# Side-chain swaps in a minibinder against an NADPH-dependent FMN reductase-like protein

The target is a bacterial NADPH-dependent FMN reductase-like domain-containing protein.

Target sequence: MSHTPRILVFAGSAREASFNKRLAQLMASRIGALGGEANFIDLRDYPMPLYDGDSEEAVGLPENARHLKRLFMEHEGLAIASPEYNGFITPLLKNTIDWVSRPDGDTNGLLPYQNKVAVICGASPGGLGGLRALPLLRQLLSNIGVTVLPDQLAVGGAGKAFDDQGLLADAGQAKTLDGICQRLIDTLERQQG

Starting binder sequence: QFVLTEEELEERRQYYMKQALNNFENADEEDGEGLSDEEMEALARAFADQYIASIRAQYIIRQ

Folding the sequences together gives this model.
Amino acid sequence: MSHTPRILVFAGSAREASFNKRLAQLMASRIGALGGEANFIDLRDYPMPLYDGDSEEAVGLPENARHLKRLFMEHEGLAIASPEYNGFITPLLKNTIDWVSRPDGDTNGLLPYQNKVAVICGASPGGLGGLRALPLLRQLLSNIGVTVLPDQLAVGGAGKAFDDQGLLADAGQAKTLDGICQRLIDTLERQQG
Amino acid sequence: QFVLTEEELEERRQYYMKQALNNFENADEEDGEGLSDEEMEALARAFADQYIASIRAQYIIRQ
């Protein structure tokens, strides 16, 4: 007997007008509509300093790192909308992943990533839609034990990509996004037995 | 690990390549500025190859 998969959804941007927050919010909505349990979070609500090993040694993890570790542990899946900075993932996303990977009284800092399944997407106002960052995010997550599903979506022209209801205006992209969300739910259900 | 066939992997490669090229057609001036059509095609091909390498590192690929 399975339970509703819990999926944590966020963008790798804290910017208020971020296209990737809009995409992440849409992913959360589609996951809910398809029968998953989506929890959208805004990383703006979890400020943390840049990771520093001397700071970690001196004072331990920031409180928001502990909060995020608990959130990651409470969810079987991740759905991440990643912006692209200079062809790579954002410093915010990298810093979040790094702090969540640090031990906090446990013997294995990677517990929040164990048995985790993720999907990744990106959006940008330009043509690339985050194309350069997505393989790098895939590699990062895979290195720390996350299974990243193969299908992904890069939404270029993001200034025109969303309709008045917040949906993707292009029917092909909308179908792809639903397929990504559905496959995440199905995979997590199979993991539970 | 998930299992993919070489045929399924090639289908994903082609889809990702098409997605990248379609994105270039809809680009505004912020990210695609200054690249020729030939340069954008080469970039899309390089991204598809990088994507495929990352998938092969994660998945069992069979004929």
């Amino acid at each position: 007997m399975s339970h509703t998969p819990r999926i944590l959804v966020f963008a790798g941007s804290a910017r208020e007008a971020s296209f990737n927050k809009r995409l992440a919010q849409l992913m959360a909505s589609r996951i809910g509509a398809l029968g998953g349990e989506a929890n959208f979070i805004d990383l703006r609500d979890y400020p943390m300093p840049l990771y520093d090993g001397d700071s970690e040694e001196a004072v331990g993890l920031p409180e928001n790192a502990r909060h995020l570790k608990r959130l990651f542990m409470e969810h079987e899946g991740l759905a991440i909308a990643s912006p692209e900075y200079n062809g790579f993932i954002t410093p915010l996303l990298k810093n979040t992943i790094d702090w969540v990977s640090r031990p906090d009284g446990d013997t294995n800092g990677l517990l929040p990533y164990q048995n985790k399944v993720a999907v990744i997407c990106g959006a940008s106002p330009g043509g690339l839609g985050g194309l350069r960052a997505l393989p790098l995010l895939r590699q990062l997550l895979s290195n720390i034990g996350v299974t990243v599903l193969p299908d992904q979506l890069a939404v270029g022209g993001a200034g025109k990509a969303f309709d008045d209801q917040g949906l993707l205006a292009d029917a092909g992209q909308a179908k792809t996004l639903d397929g990504i969300c559905q496959r995440l739910i199905d995979t997590l259900e199979r993991q539970q037995g | 690990q998930f299992v993919l066939t070489e045929e399924e992997l090639e289908e994903r490669r082609q889809y990702y390549m098409k997605q990248a090229l379609n994105n270039f057609e809809n680009a505004d001036e912020e990210d695609g500025e200054g690249l020729s059509d030939e340069e954008m095609e080469a970039l899309a091909r390089a991204f598809a190859d990088q994507y495929i390498a990352s998938i092969r590192a994660q998945y069992i690929i069979r004929q």

All structures and outcomes are computed rather than measured, with each effect judged by comparing predicted interfaces.

## 1. Candidate Q19N

With Q19N, in the binder's first helix, predicted affinity is about the same. The amide side chain is shortened, but neither version is placed reliably on the target. The starting design remains the running best.

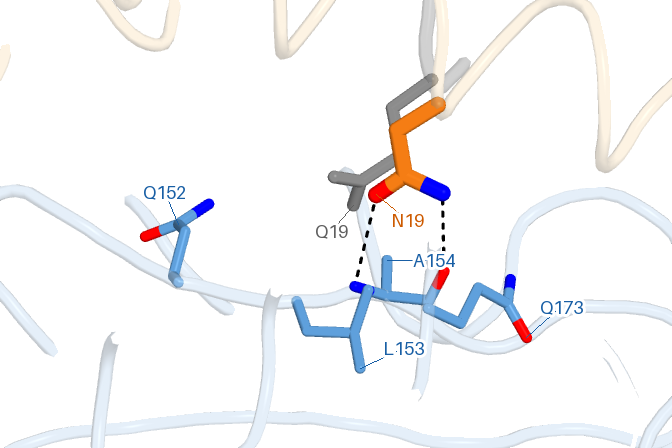
Q19N near target Gln152, Leu153, Ala154 and Gln173, with the old side chain gray, the new one orange and target residues blue. Only one of the repeated predictions is pictured each time, with dashes for its possible hydrogen bonds; a bond that most other predictions lack is treated as absent in the text.

## 2. Candidate N23F

Predicted affinity falls with N23F, further along the same helix. A large aromatic ring replaces a small polar amide. Neither design docks dependably, so contacts cannot explain the drop.

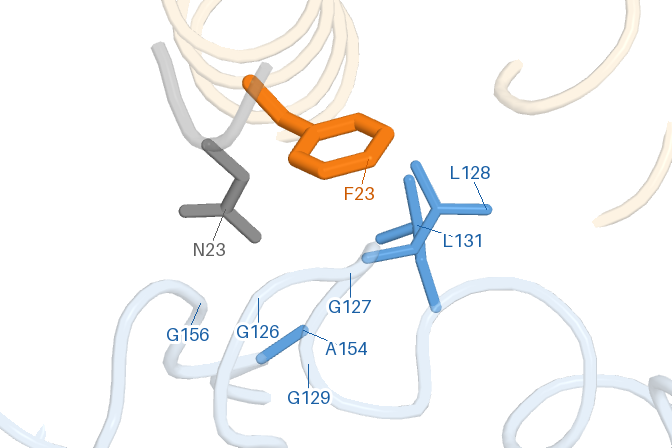
N23F near target Gly127, Leu128, Ala154 and Gly156.

## 3. Candidate N23Y

N23Y also lowers predicted affinity, and the binder's placement stays uncertain. Tyrosine can hydrogen bond through its hydroxyl, so the trouble may lie in the ring's size or shape.

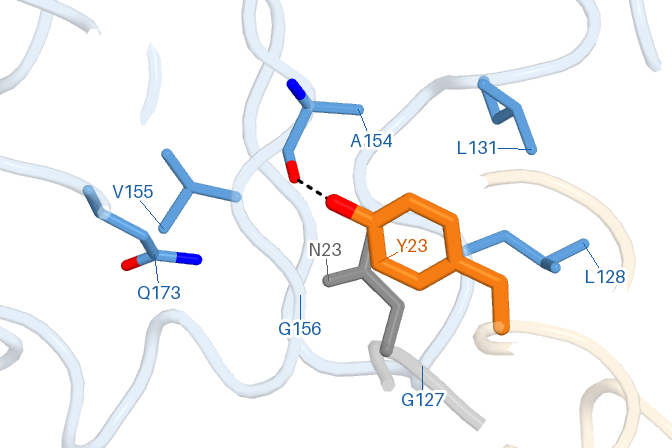
N23Y near target Gly127, Ala154, Gly156 and Gln173.

## 4. Candidate R12K, D28N

Pairing R12K in the first helix with D28N in the following loop leaves predicted affinity essentially unchanged. The first swap keeps a positive charge and the second removes a negative one. No reliable binding mode emerges, and neither is kept.

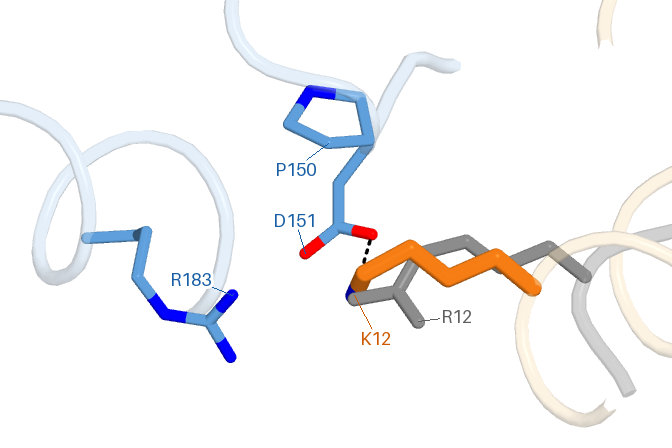
R12K near target Pro150, Asp151 and Arg183.

## 5. Candidate Y16Q

Predicted affinity rises with Y16Q in the first helix. The binder now takes a defined position, with its Gln16 hydrogen bonding to the backbone of target Gln152. A slim, flexible amide probably fits against this strand more easily than a rigid ring. This candidate becomes the running best.

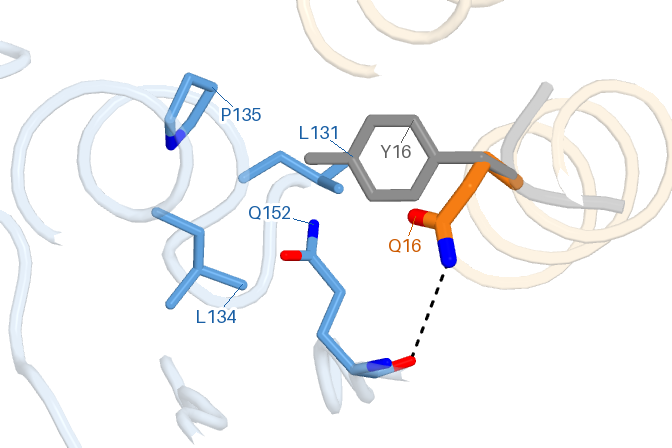
Y16Q near target Leu131, Leu134, Pro135 and Gln152.

## 6. Candidate Y59L

Y59L, near the binder's C terminus, gives lower predicted affinity. Binder Tyr59 rests against target Pro150 and hydrogen bonds to the backbone of target Val148. A leucine side chain cannot form that bond, which may be partly why the docking becomes uncertain.

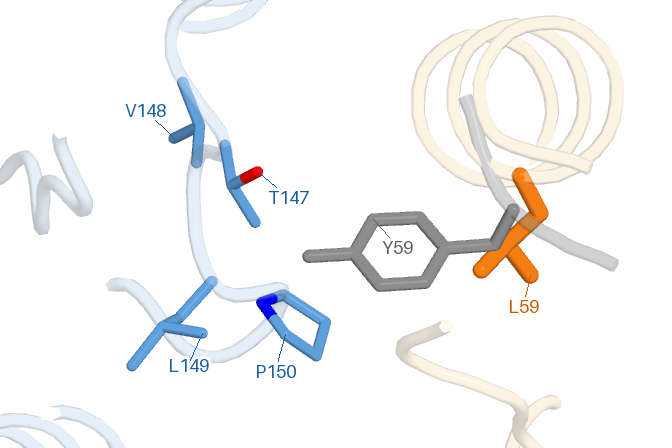
Y59L near target Thr147, Val148, Leu149 and Pro150.

## 7. Candidate N23I

With N23I, predicted affinity falls sharply. Binder Asn23 lies against target Gly127 and Gly156 and hydrogen bonds to the target backbone at Ala154 and Gly156. With isoleucine, the binder has no dependable placement. A branched, nonpolar side chain seems poorly suited to this exposed polar backbone.

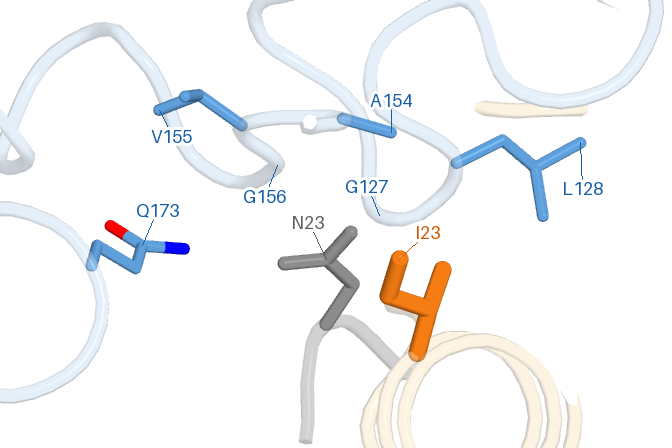
N23I near target Gly127, Ala154, Gly156 and Gln173.

## 8. Candidate Y59M

Predicted affinity holds roughly steady with Y59M. Methionine keeps none of the tyrosine's contacts, but binder Gln58 takes over the backbone bond to target Val148, and binder Asn22 bonds to target Asp170. Some packing at target Ala154 and Gly127 is lost. The new bonds may explain why methionine is tolerated where leucine is not. The running best keeps Tyr59.

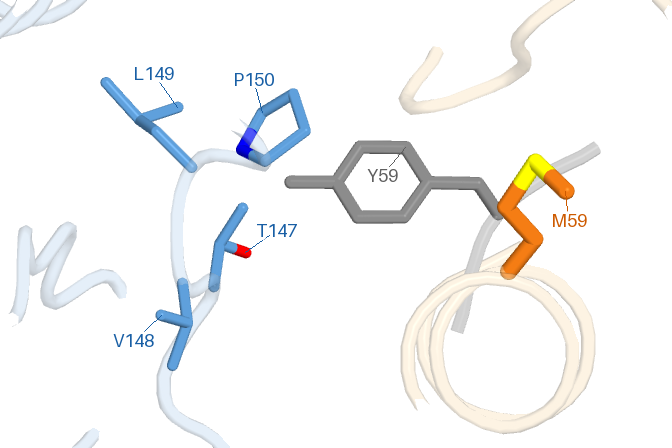
Y59M near target Thr147, Val148, Leu149 and Pro150.

## 9. Candidate F47A, A48V

F47A and A48V, made together in the second helix, give much higher predicted affinity. Binder Phe47 contacts target Leu128, Leu131 and Arg132. Alanine keeps the latter two, while binder Leu43 now meets target Leu128. Binder Val48 only grazes target Leu131, whereas the alanine it replaces has no lasting contact.

In the binder's first helix, Gln16 gains packing against target Gln152, while Gln19 lets go of target Leu153 and Ala154. Removing the ring may let the helices seat better, but the effects of the two swaps cannot be separated. Both enter the running best.

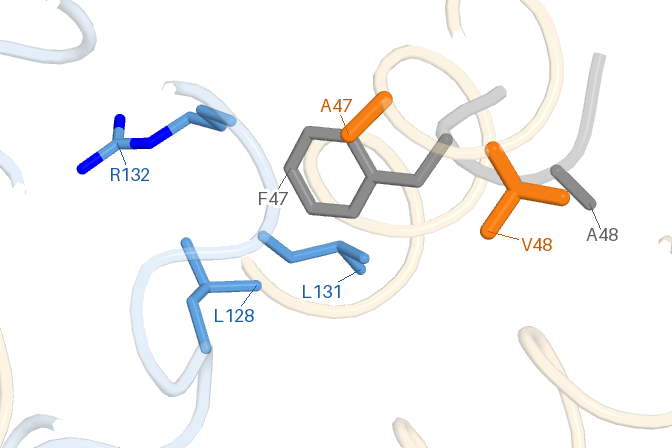
F47A and A48V near target Leu128, Leu131 and Arg132.

## 10. Candidate F24R, D28S

Combining F24R in the first helix with D28S in the loop makes little difference to predicted affinity. Binder Phe24 covers target Gly127 and Leu128, whereas arginine only brushes the glycine. Serine gives up the aspartate's faint contact with target Pro125, and binder Gln58 leaves target Ser142. These contacts appear dispensable, though the swaps could offset each other. Neither is carried forward.

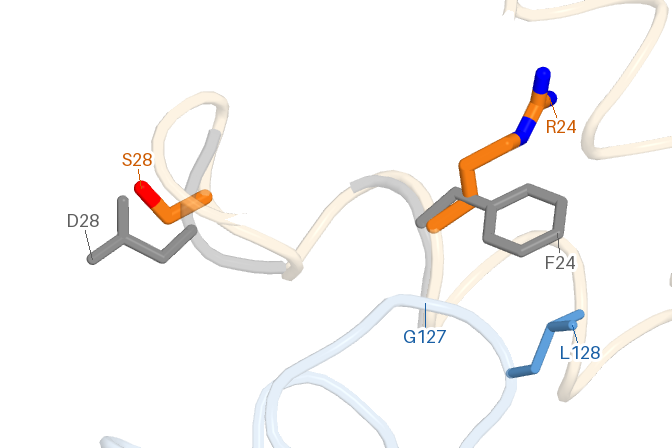
F24R and D28S near target Gly127 and Leu128.

## 11. Candidate G32D

Predicted affinity is higher with G32D, in the loop between the helices. The glycine has no persistent target contact, but aspartate hydrogen bonds to the backbone of target Gly127, and binder Ala27 settles against target Gly126. A carboxylate is a good partner for a backbone NH, and replacing glycine may also steady the loop. The swap joins the running best.

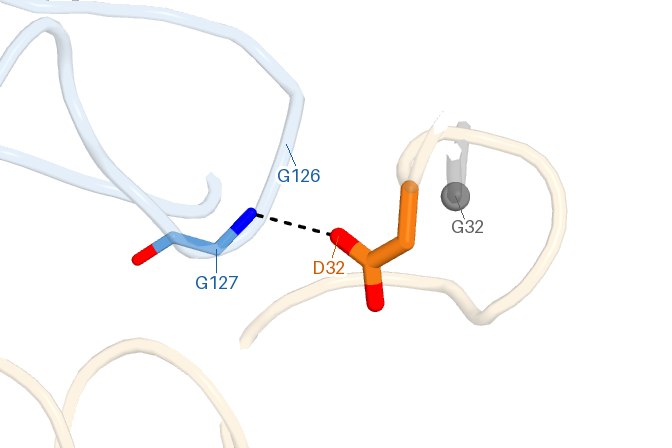
G32D near target Gly126 and Gly127.

## 12. Candidate N23H

N23H lowers predicted affinity. Histidine preserves the asparagine's packing and its hydrogen bonds to target Gly156 and Gln173, but misses the backbone of target Ala154. Binder Asn22, Ala27 and Leu43 also lose contacts. Taken with the other swaps here, this suggests that the site needs the compact geometry of asparagine as well as its polarity.

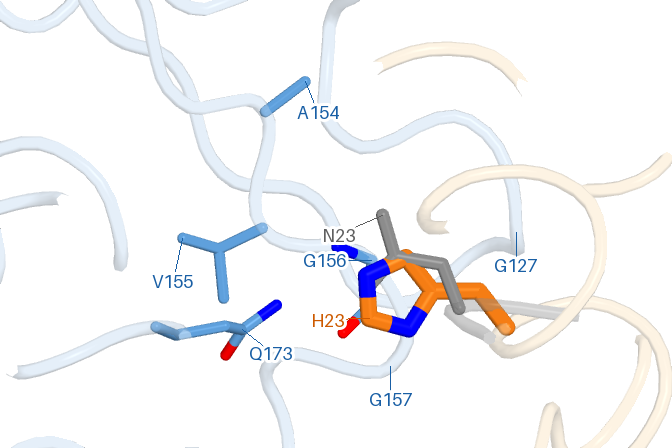
N23H near target Gly127, Ala154, Gly156 and Gln173.

## 13. Candidate A47Y

Predicted affinity falls with A47Y. Tyrosine touches target Leu131 and Arg132, as alanine does. Elsewhere, binder Gln16 loses part of its hold on target Gln152 and binder Met40 leaves target Leu128, although binder Ile55 and Gln58 reach target Arg138. A ring at position 47 probably shifts the binder, consistent with the result of candidate 9.

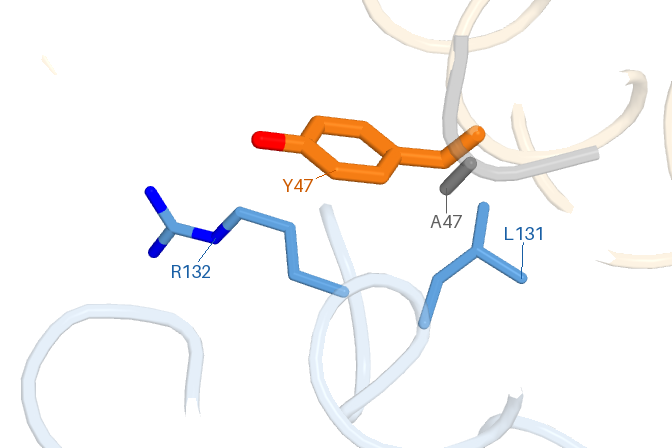
A47Y near target Leu131 and Arg132.

## 14. Candidate Y51L

With Y51L in the second helix, predicted affinity is lower. Leucine still lies against target Arg138 and Gln152 but lacks the tyrosine's hydrogen bond to the backbone of target Pro150. Binder Gln16 also loosens from target Gln152. These losses seem to outweigh new bonds from binder Gln58 to target Ser142 and Val146.

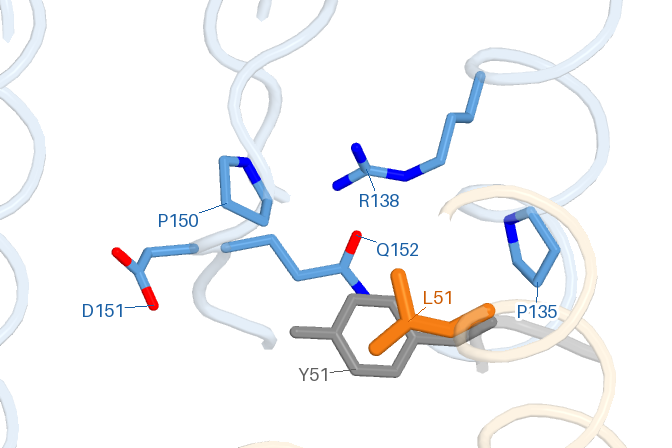
Y51L near target Arg138, Pro150 and Gln152.

## 15. Candidate E33A

The loop swap E33A leaves predicted affinity about level. Binder Glu33 forms a salt bridge with target Arg132, and alanine offers nothing in its place. The bridge may be worth little because water competes for both charges. The running best keeps Glu33.

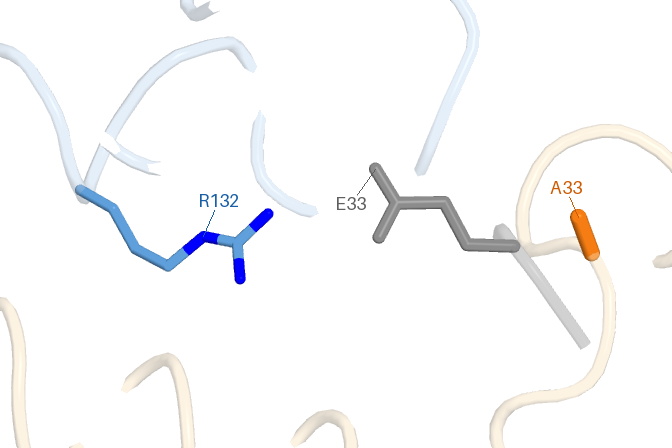
E33A near target Arg132.

## 16. Candidate I55W

Predicted affinity is far lower with I55W in the second helix. Either side chain contacts target Pro150, but with tryptophan, binder Leu4 and Tyr59 no longer pack against that proline. The large indole probably pries apart a cluster that isoleucine fits neatly.

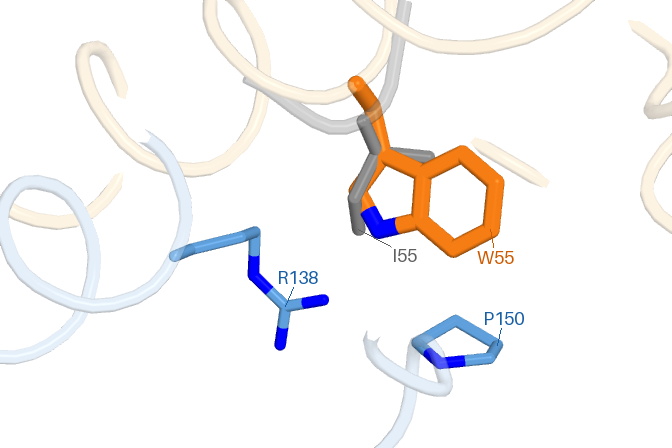
I55W near target Arg138 and Pro150.

## 17. Candidate Y15A

Y15A, in the first helix, has no clear effect on predicted affinity. Alanine loses the tyrosine's hydrogen bond and packing with target Thr176, and some packing at target Gly126 and Gly127 goes too. Binder Gln19 turns from target Gln173 to the target strand from Gln152 to Ala154, where new backbone hydrogen bonds may compensate. The swap is not kept.

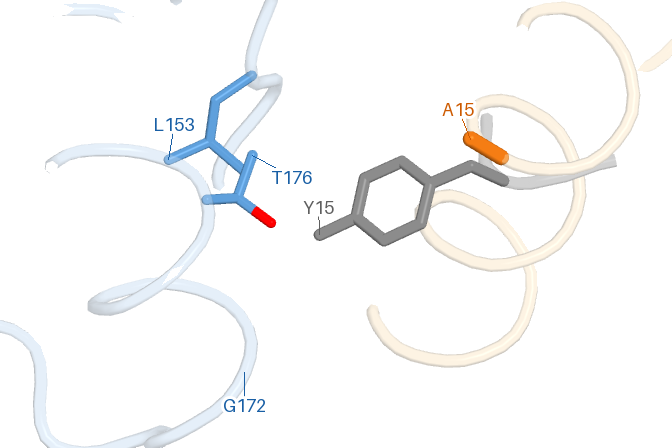
Y15A near target Leu153, Gly172 and Thr176.

## Final design and the target's preferences

The best design overall carries Y16Q, F47A, A48V and G32D. Its predicted affinity is far higher than that of the start, and its interface is modelled with confidence.

Final binder sequence: QFVLTEEELEERRQYQMKQALNNFENADEEDDEGLSDEEMEALARAAVDQYIASIRAQYIIRQ

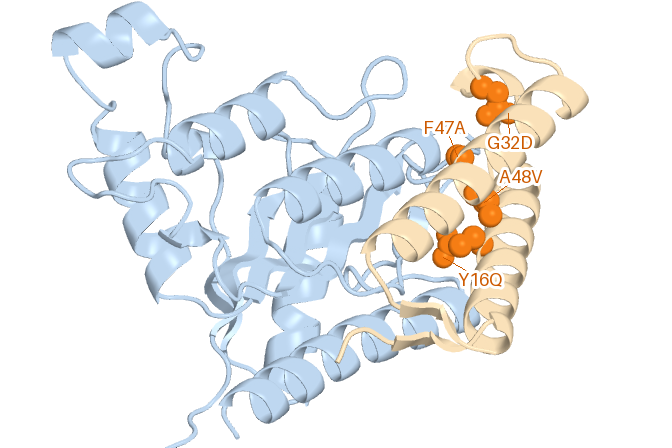
The final complex, with the target pale blue, the binder pale orange and the side chains changed by Y16Q, G32D, F47A and A48V as orange spheres.

The predictions favor side chains that hydrogen bond to the target's exposed backbone. On the binder, these are glutamine at 16 for target Gln152, asparagine at 23 for target Ala154 and Gly156, aspartate at 32 for target Gly127, and tyrosine at 51 for target Pro150. The backbone of target Val148 also appears to want a partner, either binder Tyr59 or, when methionine replaces it, binder Gln58.

For packing, the predictions favor modest size: alanine at binder position 47, tested alongside valine at 48, against target Leu131 and Arg132, and isoleucine at 55 against target Pro150. Binder Tyr15, Phe24, Asp28 and Glu33 tolerate the swaps tried and seem to carry less of the interface. The binder changes to avoid are rings or isoleucine at 23, tyrosine at 16 or 47, leucine at 51 or 59, and tryptophan at 55.